Editing an antibody Fv against a Kocuria LppP/LprE lipoprotein

A glutamate, the second of an adjacent pair in a helix, gave this site its acidic character. It belonged to the target, an LppP/LprE lipoprotein from Kocuria, possibly represented here by a single domain. The binder was an antibody Fv, made of a VH and a VL chain. Every structure and binding outcome below was computed, and none was measured.

Target sequence: MNRTQLRDSVIAGAAASALLLGTGTAAHAADVAPPQNQPSQSCSDLTGEEAVSVWGALVLSADDSTELLDHADTSGYDRCADLSWIVVPHGGTASSANSVMLFHHGIYKGTATAEPQAFVPQIERIDDGSISITYRYLEGDEPNAAPQGRAESTFTWNDASDSVDHEGEFPPTA

Starting design: VH: EVQLLESGGDLIQPGGSLRLSCAASGVTISKYLMSWVRQAPGKGLEWVSIIYKSGDTNYADSVKGRFTISRDNSKNTLYLQMHSLRAEDTAVYYCARLSLGLTMDVWGKGTTVTVSS VL: DIVMTQSPSFLSASVGDRVTITCRASQGIENPLAWYQQKPGKAPKLLIQAFGTLYSGVPSRFSGSGSGTEFTLTISSLQPEDFATYYCQQSFNRPLTFGQGTKVEIK

Modelled complex:
Amino acid sequence: MNRTQLRDSVIAGAAASALLLGTGTAAHAADVAPPQNQPSQSCSDLTGEEAVSVWGALVLSADDSTELLDHADTSGYDRCADLSWIVVPHGGTASSANSVMLFHHGIYKGTATAEPQAFVPQIERIDDGSISITYRYLEGDEPNAAPQGRAESTFTWNDASDSVDHEGEFPPTA
Amino acid sequence: EVQLLESGGDLIQPGGSLRLSCAASGVTISKYLMSWVRQAPGKGLEWVSIIYKSGDTNYADSVKGRFTISRDNSKNTLYLQMHSLRAEDTAVYYCARLSLGLTMDVWGKGTTVTVSS
Amino acid sequence: DIVMTQSPSFLSASVGDRVTITCRASQGIENPLAWYQQKPGKAPKLLIQAFGTLYSGVPSRFSGSGSGTEFTLTISSLQPEDFATYYCQQSFNRPLTFGQGTKVEIK
């Protein structure tokens, strides 16, 4: 299984914890399991820059250069918040896709969407465990730099499920 | 070819000061996270310090307050300024480039620091 | 600090043997473990990068696996140049920590 398949298996929430580990879907740890003896309420010591270095390649496709990680926007990362985020671009243009990485107490929990979405999303913090994401998309004759479509989603950390809950809409598929 | 070359290791008495250098070629070190890692004689590896692309730094507790990592981007050189040296600081000191997953994919050859009275 | 404990600390093996080295973390870690090889008098050399990725130029007889608290490095058919000390390293949280090492010697 290549890195792309592994990344595609890592999506938001506990379902993505089956990811990665060279390893099934995927299993990172044969599946991405929560840490054993979960330390309750501890903040990670990692910075946003370190978090990108540790987990950022998981959201890139096999064809993406890892140099794209140099352009990640870590301003939404908070190692102590119930929910925080990092935006990873998949290209250098206004319409390039972006992935939104989601974190709980600084630990990666998956992406907001299964696939990268065109345009840089607008992200606003609602509270310690909730964020609003406004996705943009092309609807008509507008220029690529000025998409008019909007889709709004809310993401909320769920302690009971150890995962991120989603409400709202994603951009139209295609 | 990326190369890292440490220098400045010496024999020094406890309480002394020393500055290690790591000259880099084939890579622009300001584009990477860079670390110092040390290895005491016959012992394993111990992370010492990291400098981020932003210039921010962090340290292992054993050296915090005594060691300072820095870089000079115009010389493409990483430094470790060491003060208040102790016998337990005796080690080979490596500089390393960090890569994907905070793994160290390029290492220098090491420079030896011996702290002995 | 996350303590990484390798086992065994020492093993003796013959060329051609399958060798397995275990690294156990003192708590669960989400992002994978790196593995390094070090020969006497030399700097460590990266073998397995995070995400189980074999580092460029490393022979395919090396592989890493594991999850949670237990990780393994496997050498499928030991070669003469593989006699060395092996270290695991976690990058889940600072400080970055290494296992104490596993020395692999010729039987």

Numbering runs sequentially along each chain and follows no antibody scheme. Binder residues carry the prefix VH or VL, and all others belong to the target.

The glutamate was E50. In the starting model it formed a hydrogen bond with VH Y52 and a salt bridge with VL R94, while VH L102 lay against it. Its helix also presented E49, S53, V54 and W55, with D45, L58, D70 and I107 contributing elsewhere in the site. Each step was built on and compared with the current lead, which at first was the starting design.

Step 1. VL F51L + VL F92Y was predicted to impair binding. VL F51 in CDR-L2 had rested on V54 and L58, and VL F92 in CDR-L3 on I107. The variant had no reliable placement on the target. Leucine offers less surface than phenylalanine, and tyrosine adds a polar hydroxyl, so either edit might have disturbed a hydrophobic contact.

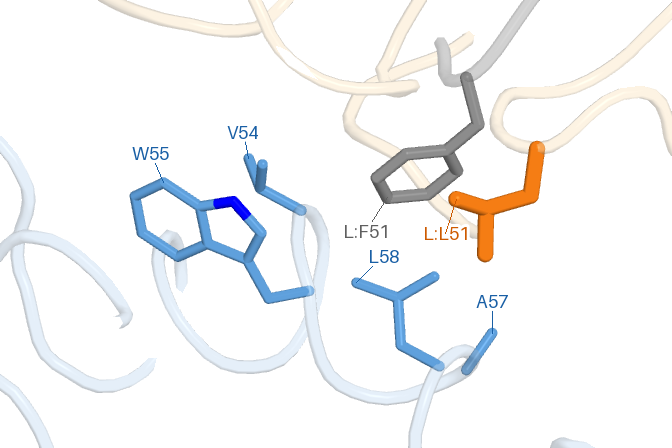
VL F51L near target V54, W55, A57 and L58, with the old side chain in gray, the new one in orange and target residues in blue. In every panel, a dashed line is a polar contact in that particular model; only those that persist from model to model count as bonds in the text.

Step 2. VH G101D + VL S91T was predicted to be severely damaging. VH G101 in CDR-H3 had made a backbone-to-backbone hydrogen bond with S53, while VL S91 only grazed L46 and V54. No dependable complex emerged. Aspartate brought bulk and negative charge to a close approach on an acidic target, a plausible cause, though the threonine could not be cleared.

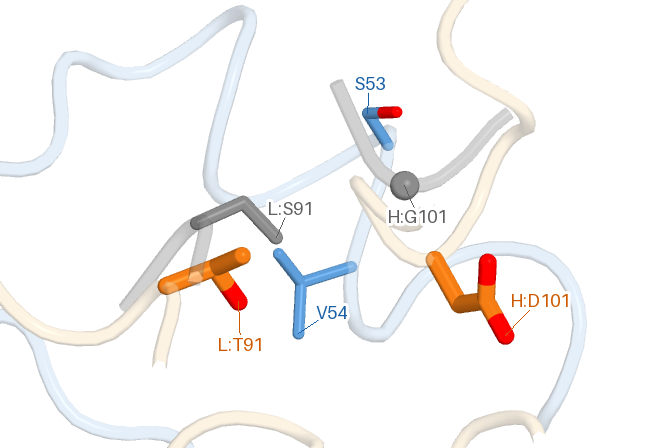
VH G101D + VL S91T beside target S53 and V54.

Step 3. With VH Y52F, the Fv was predicted to bind more weakly. The CDR-H2 tyrosine had lain against E49 and E50 and hydrogen-bonded to E50. Phenylalanine kept the ring without the hydroxyl, and the pose became uncertain. In this setting, the ring may have needed its polar tip to sit well beside the carboxylates.

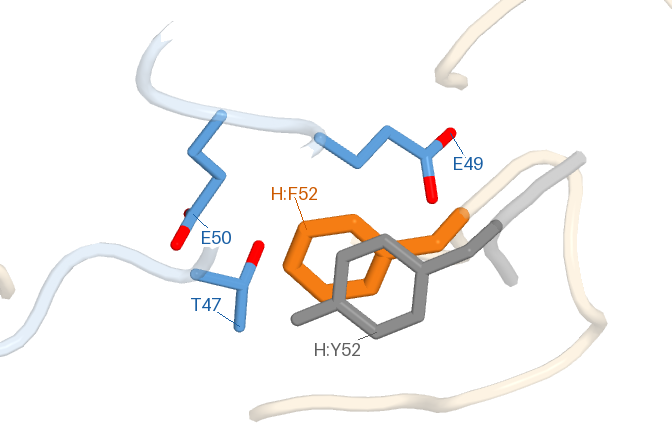
VH Y52F with target T47, E49 and E50.

Step 4. VL F92T was predicted to be damaging. The ring that had covered I107 gave way to a short, partly polar side chain, and the Fv could no longer be positioned with confidence. Threonine probably lacked the reach to replace that hydrophobic contact.

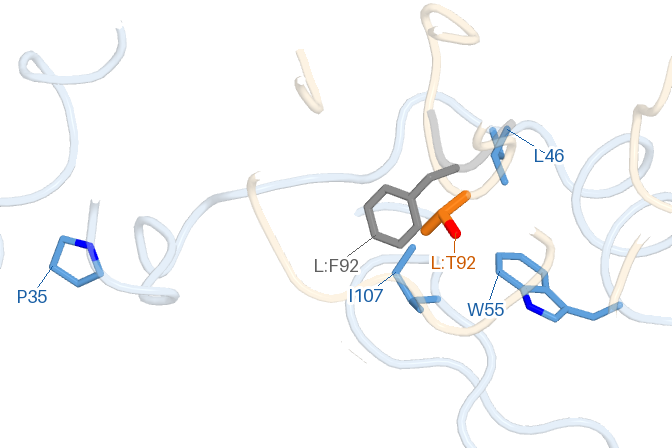
VL F92T among target P35, L46, W55 and I107.

Step 5. VH L33F was predicted to improve binding, and it entered the current lead. In CDR-H1, leucine had touched E49, whereas phenylalanine spanned E49 and E50. Nearby, VH S54 gained a hydrogen bond to E49, while VH K53 lost its packing and backbone hydrogen bond there. Glutamate has a nonpolar stem beneath its charge, and the broader ring likely covered those stems more fully.

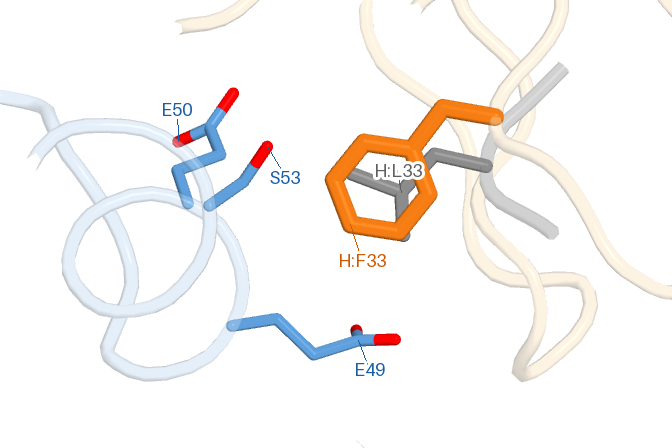
VH L33F next to target E49, E50 and S53.

Step 6. For VH N58H, the prediction was much weaker binding. This CDR-H2 asparagine had no consistent target contact, yet the histidine variant yielded no trustworthy pose. The contacts did not explain the result.

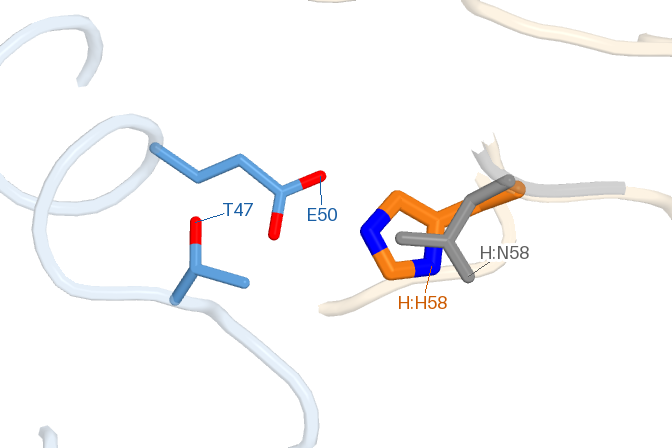
VH N58H laid onto the earlier design's pose, with target T47 and E50.

Step 7. VH Y52R + VL F92Y was predicted to be tolerated, with no clear gain, so the current lead stayed. Arginine replaced the tyrosine's hydrogen bond to E50 with a salt bridge and lay against T47 as well as E50. VL Y92 kept the contact with I107 but lost the one that VL F92 had by then made with W55. A gain and a loss may have cancelled, or both edits may have been nearly neutral.

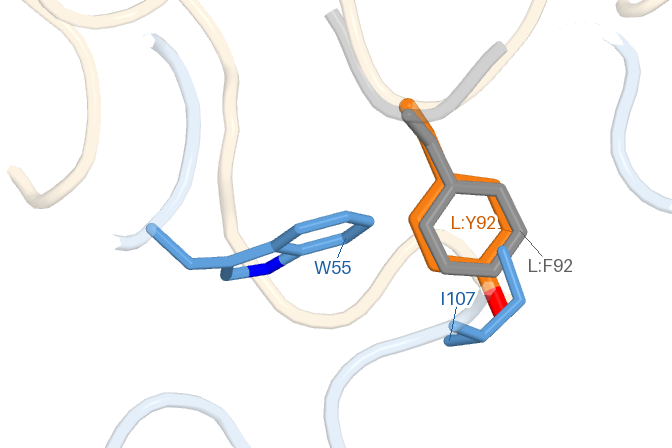
VL F92Y beside target W55 and I107.

Step 8. VL F92V was predicted to impair binding. Phenylalanine had contacted both W55 and I107, and valine left the complex without a convincing pose. Valine is hydrophobic but about as short as threonine, which suggested that this position needed the size of an aromatic ring.

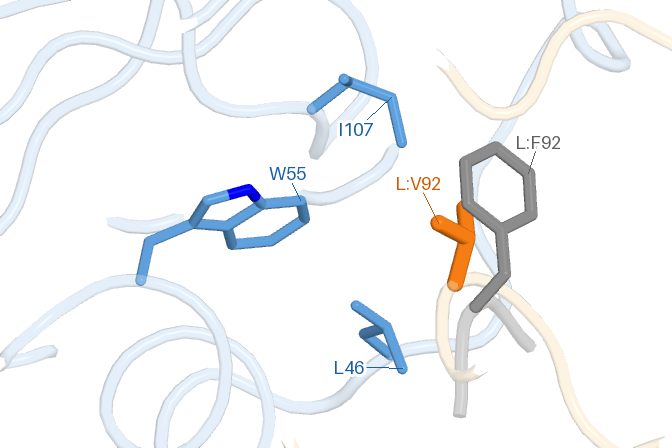
VL F92V with target L46, W55 and I107.

Step 9. VH Y52D + VH L102I was predicted to be highly damaging. VH Y52 had hydrogen-bonded to E50, and VH L102 in CDR-H3 had stretched across E50, S53 and V54. The new arrangement could not be modelled reliably. Aspartate would be expected to repel the glutamates, while isoleucine branches closer to the backbone and might have fitted the helix poorly. Their effects could not be separated.

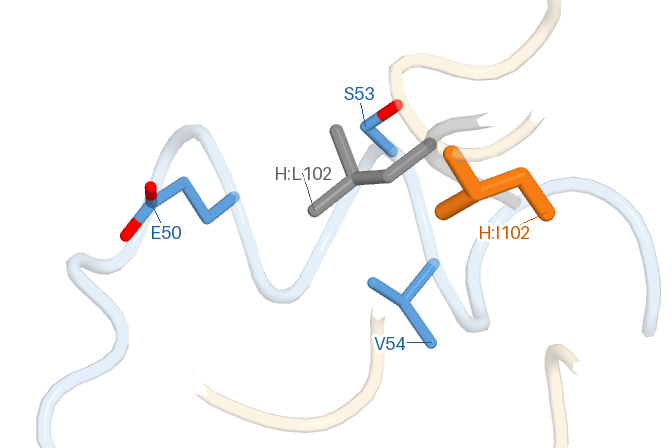
VH L102I laid onto the earlier design's pose, near target E50, S53 and V54.

Step 10. With VH Y52L, the Fv was predicted to bind far more tightly, and this variant became the current lead. Leucine gave up the hydrogen bond to E50 but nestled against both E49 and E50. VH K53 recovered its backbone hydrogen bond to E49, although VH L102 lost contact with E50. The hydroxyl was therefore dispensable, despite step 3. A compact, nonplanar side chain may have fitted the glutamate stems better than a ring, although phenylalanine had been tried only before VH L33F was present.

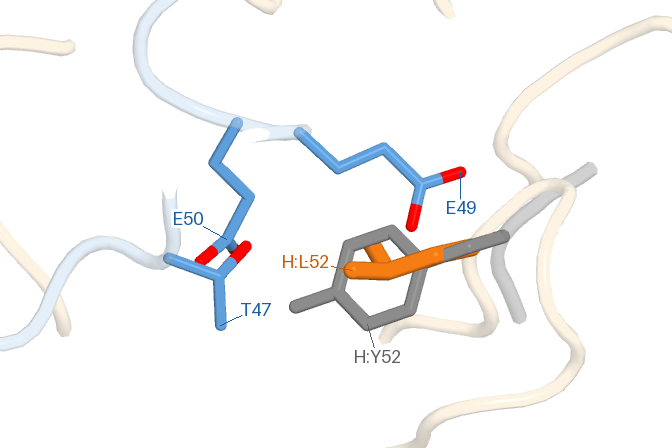
VH Y52L against target T47, E49 and E50.

Step 11. VH K53N + VL S91V was predicted to impair binding greatly. The CDR-H2 lysine had made a salt bridge with D70 and a backbone hydrogen bond to E49, whereas asparagine merely brushed E49. VL V91 skimmed V54 and no longer touched L46. A new backbone hydrogen bond from VH L102 to S53 did not compensate. The lost salt bridge was a likely cause, but this step and step 2 both put a branched residue at VL 91, which may also have mattered.

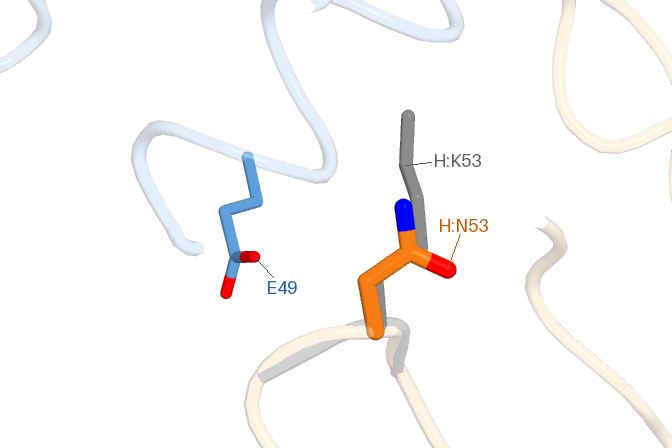
VH K53N near target E49, with the old binder laid onto the new pose.

Step 12. Weaker binding was predicted for VL N93K. In CDR-L3, the asparagine had lain along S44 and D45, hydrogen-bonding to S44 and to the backbone of D45. Lysine found no lasting partner, the pose shifted, and VL R94 stopped packing against E50. Positive charge near an aspartate apparently could not replace a short amide suited to this loop.

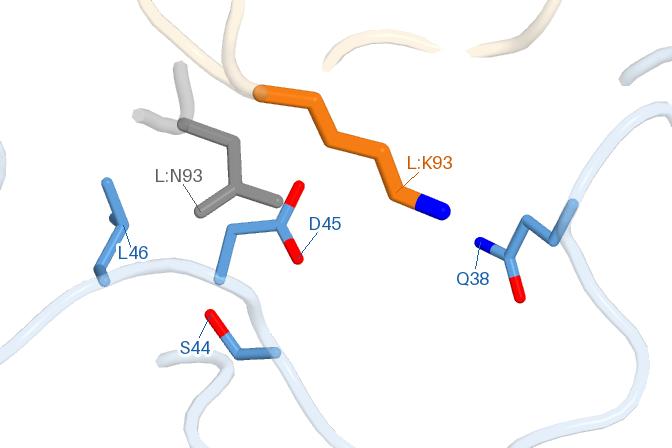
VL N93K with target Q38, S44, D45 and L46.

Step 13. VH G101M was predicted to be damaging. Methionine preserved the backbone hydrogen bond with S53 but added no contact, and VL F51 lost its packing on W55. A side chain here may have strained the close approach to the helix, a reading also consistent with the aspartate in step 2.

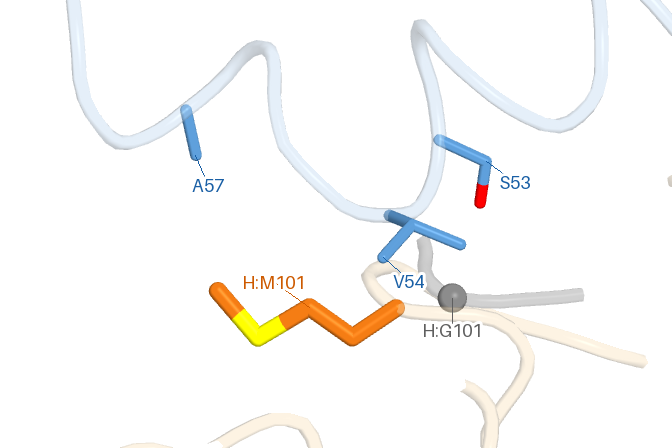
VH G101M beside target S53, V54 and A57.

Step 14. VL N93R left the Fv predicted to bind more weakly. Arginine reached the backbone of C43 with a hydrogen bond but abandoned the asparagine's contacts with S44 and D45. VH S99 gained a backbone hydrogen bond to S53, while VL R94 again lost its packing on E50. Both basic replacements seemed too long for the asparagine's place.

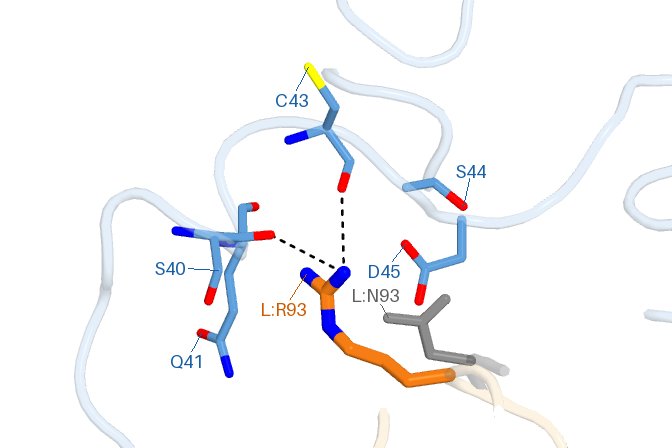
VL N93R near target S40, Q41, C43, S44 and D45, with the old binder laid onto the new pose.

Step 15. VL P32V + VL L33V was predicted to be advantageous, and both edits joined the current lead. In CDR-L1, VL V32 touched V54 as the proline had, and neither residue at VL 33 made a steady target contact. The differences lay elsewhere. VH L52 reached T47, and VH L102 regained E50 and formed a backbone hydrogen bond to S53. Meanwhile, VH F33 lost contact with S53, VH K53 lost its backbone bond to E49, and VL N93 lost its bond to S44. The pair may have let the Fv settle differently on the helix, but neither edit could be credited alone.

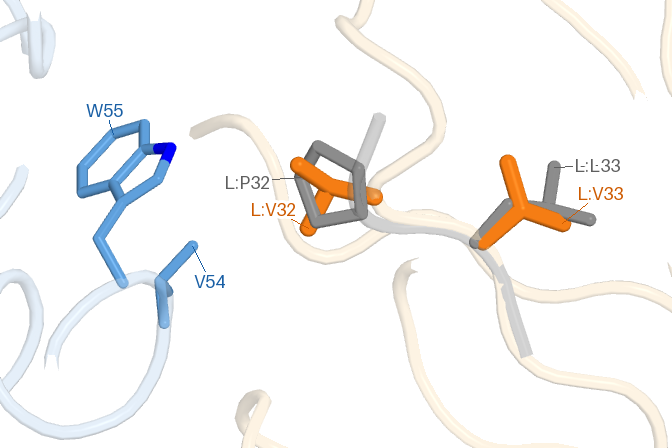
VL P32V + VL L33V near target V54 and W55, with the old binder laid onto the new pose.

Step 16. VH S54K was predicted to be tolerated, leaving binding about the same and the current lead in place. The CDR-H2 serine had hydrogen-bonded to E49 through both backbone and side chain. Lysine lay against E49 without forming a salt bridge. Its packing and general charge attraction may have offset the lost bonds.

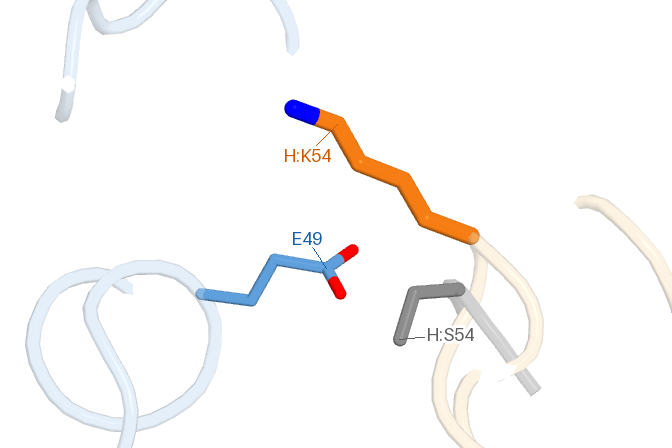
VH S54K next to target E49.

The best design was the one from step 15, carrying VH L33F + VH Y52L + VL P32V + VL L33V. It was predicted to bind far more tightly than the start, and its interface was modelled with confidence.

Final design: VH: EVQLLESGGDLIQPGGSLRLSCAASGVTISKYFMSWVRQAPGKGLEWVSIILKSGDTNYADSVKGRFTISRDNSKNTLYLQMHSLRAEDTAVYYCARLSLGLTMDVWGKGTTVTVSS VL: DIVMTQSPSFLSASVGDRVTITCRASQGIENVVAWYQQKPGKAPKLLIQAFGTLYSGVPSRFSGSGSGTEFTLTISSLQPEDFATYYCQQSFNRPLTFGQGTKVEIK

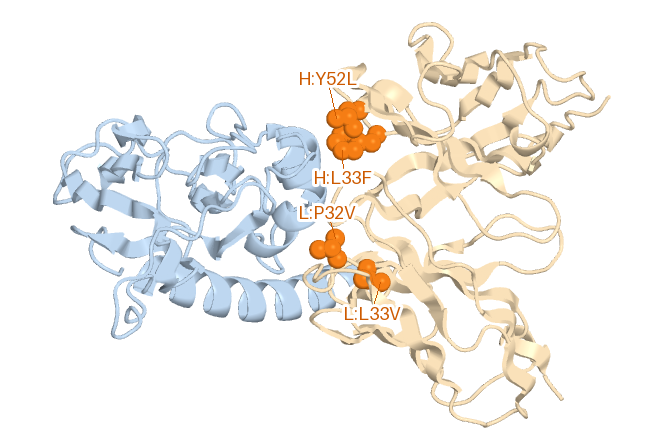
The whole final complex, with the target in pale blue, the binder in pale orange and the side chains that differ from the start as orange spheres.

For this target, the predictions favored nonpolar cover over the E49 and E50 stems, from phenylalanine at VH 33 and leucine at VH 52. Charge was paired through VH K53 with D70 and VL R94 with E50, though neither was tested alone. CDR-H3 held S53 through its backbone, with glycine preferred at VH 101 and VH L102 lying along the helix. On the hydrophobic side, the best model placed VL F92 on W55 and I107, VL F51 on W55 and L58, and VL V32 on V54. The D45 loop suited the short amide of VL N93.

The predictions argued against small residues at VL 92, long basic ones at VL 93, bulk at VH 101 and histidine at VH 58. Aspartate near the acidic helix and branching at VL 91 also looked unfavorable, although both appeared only in paired edits. Added positive charge brought no predicted gain despite the site's acidity, so a close fit appeared to matter more.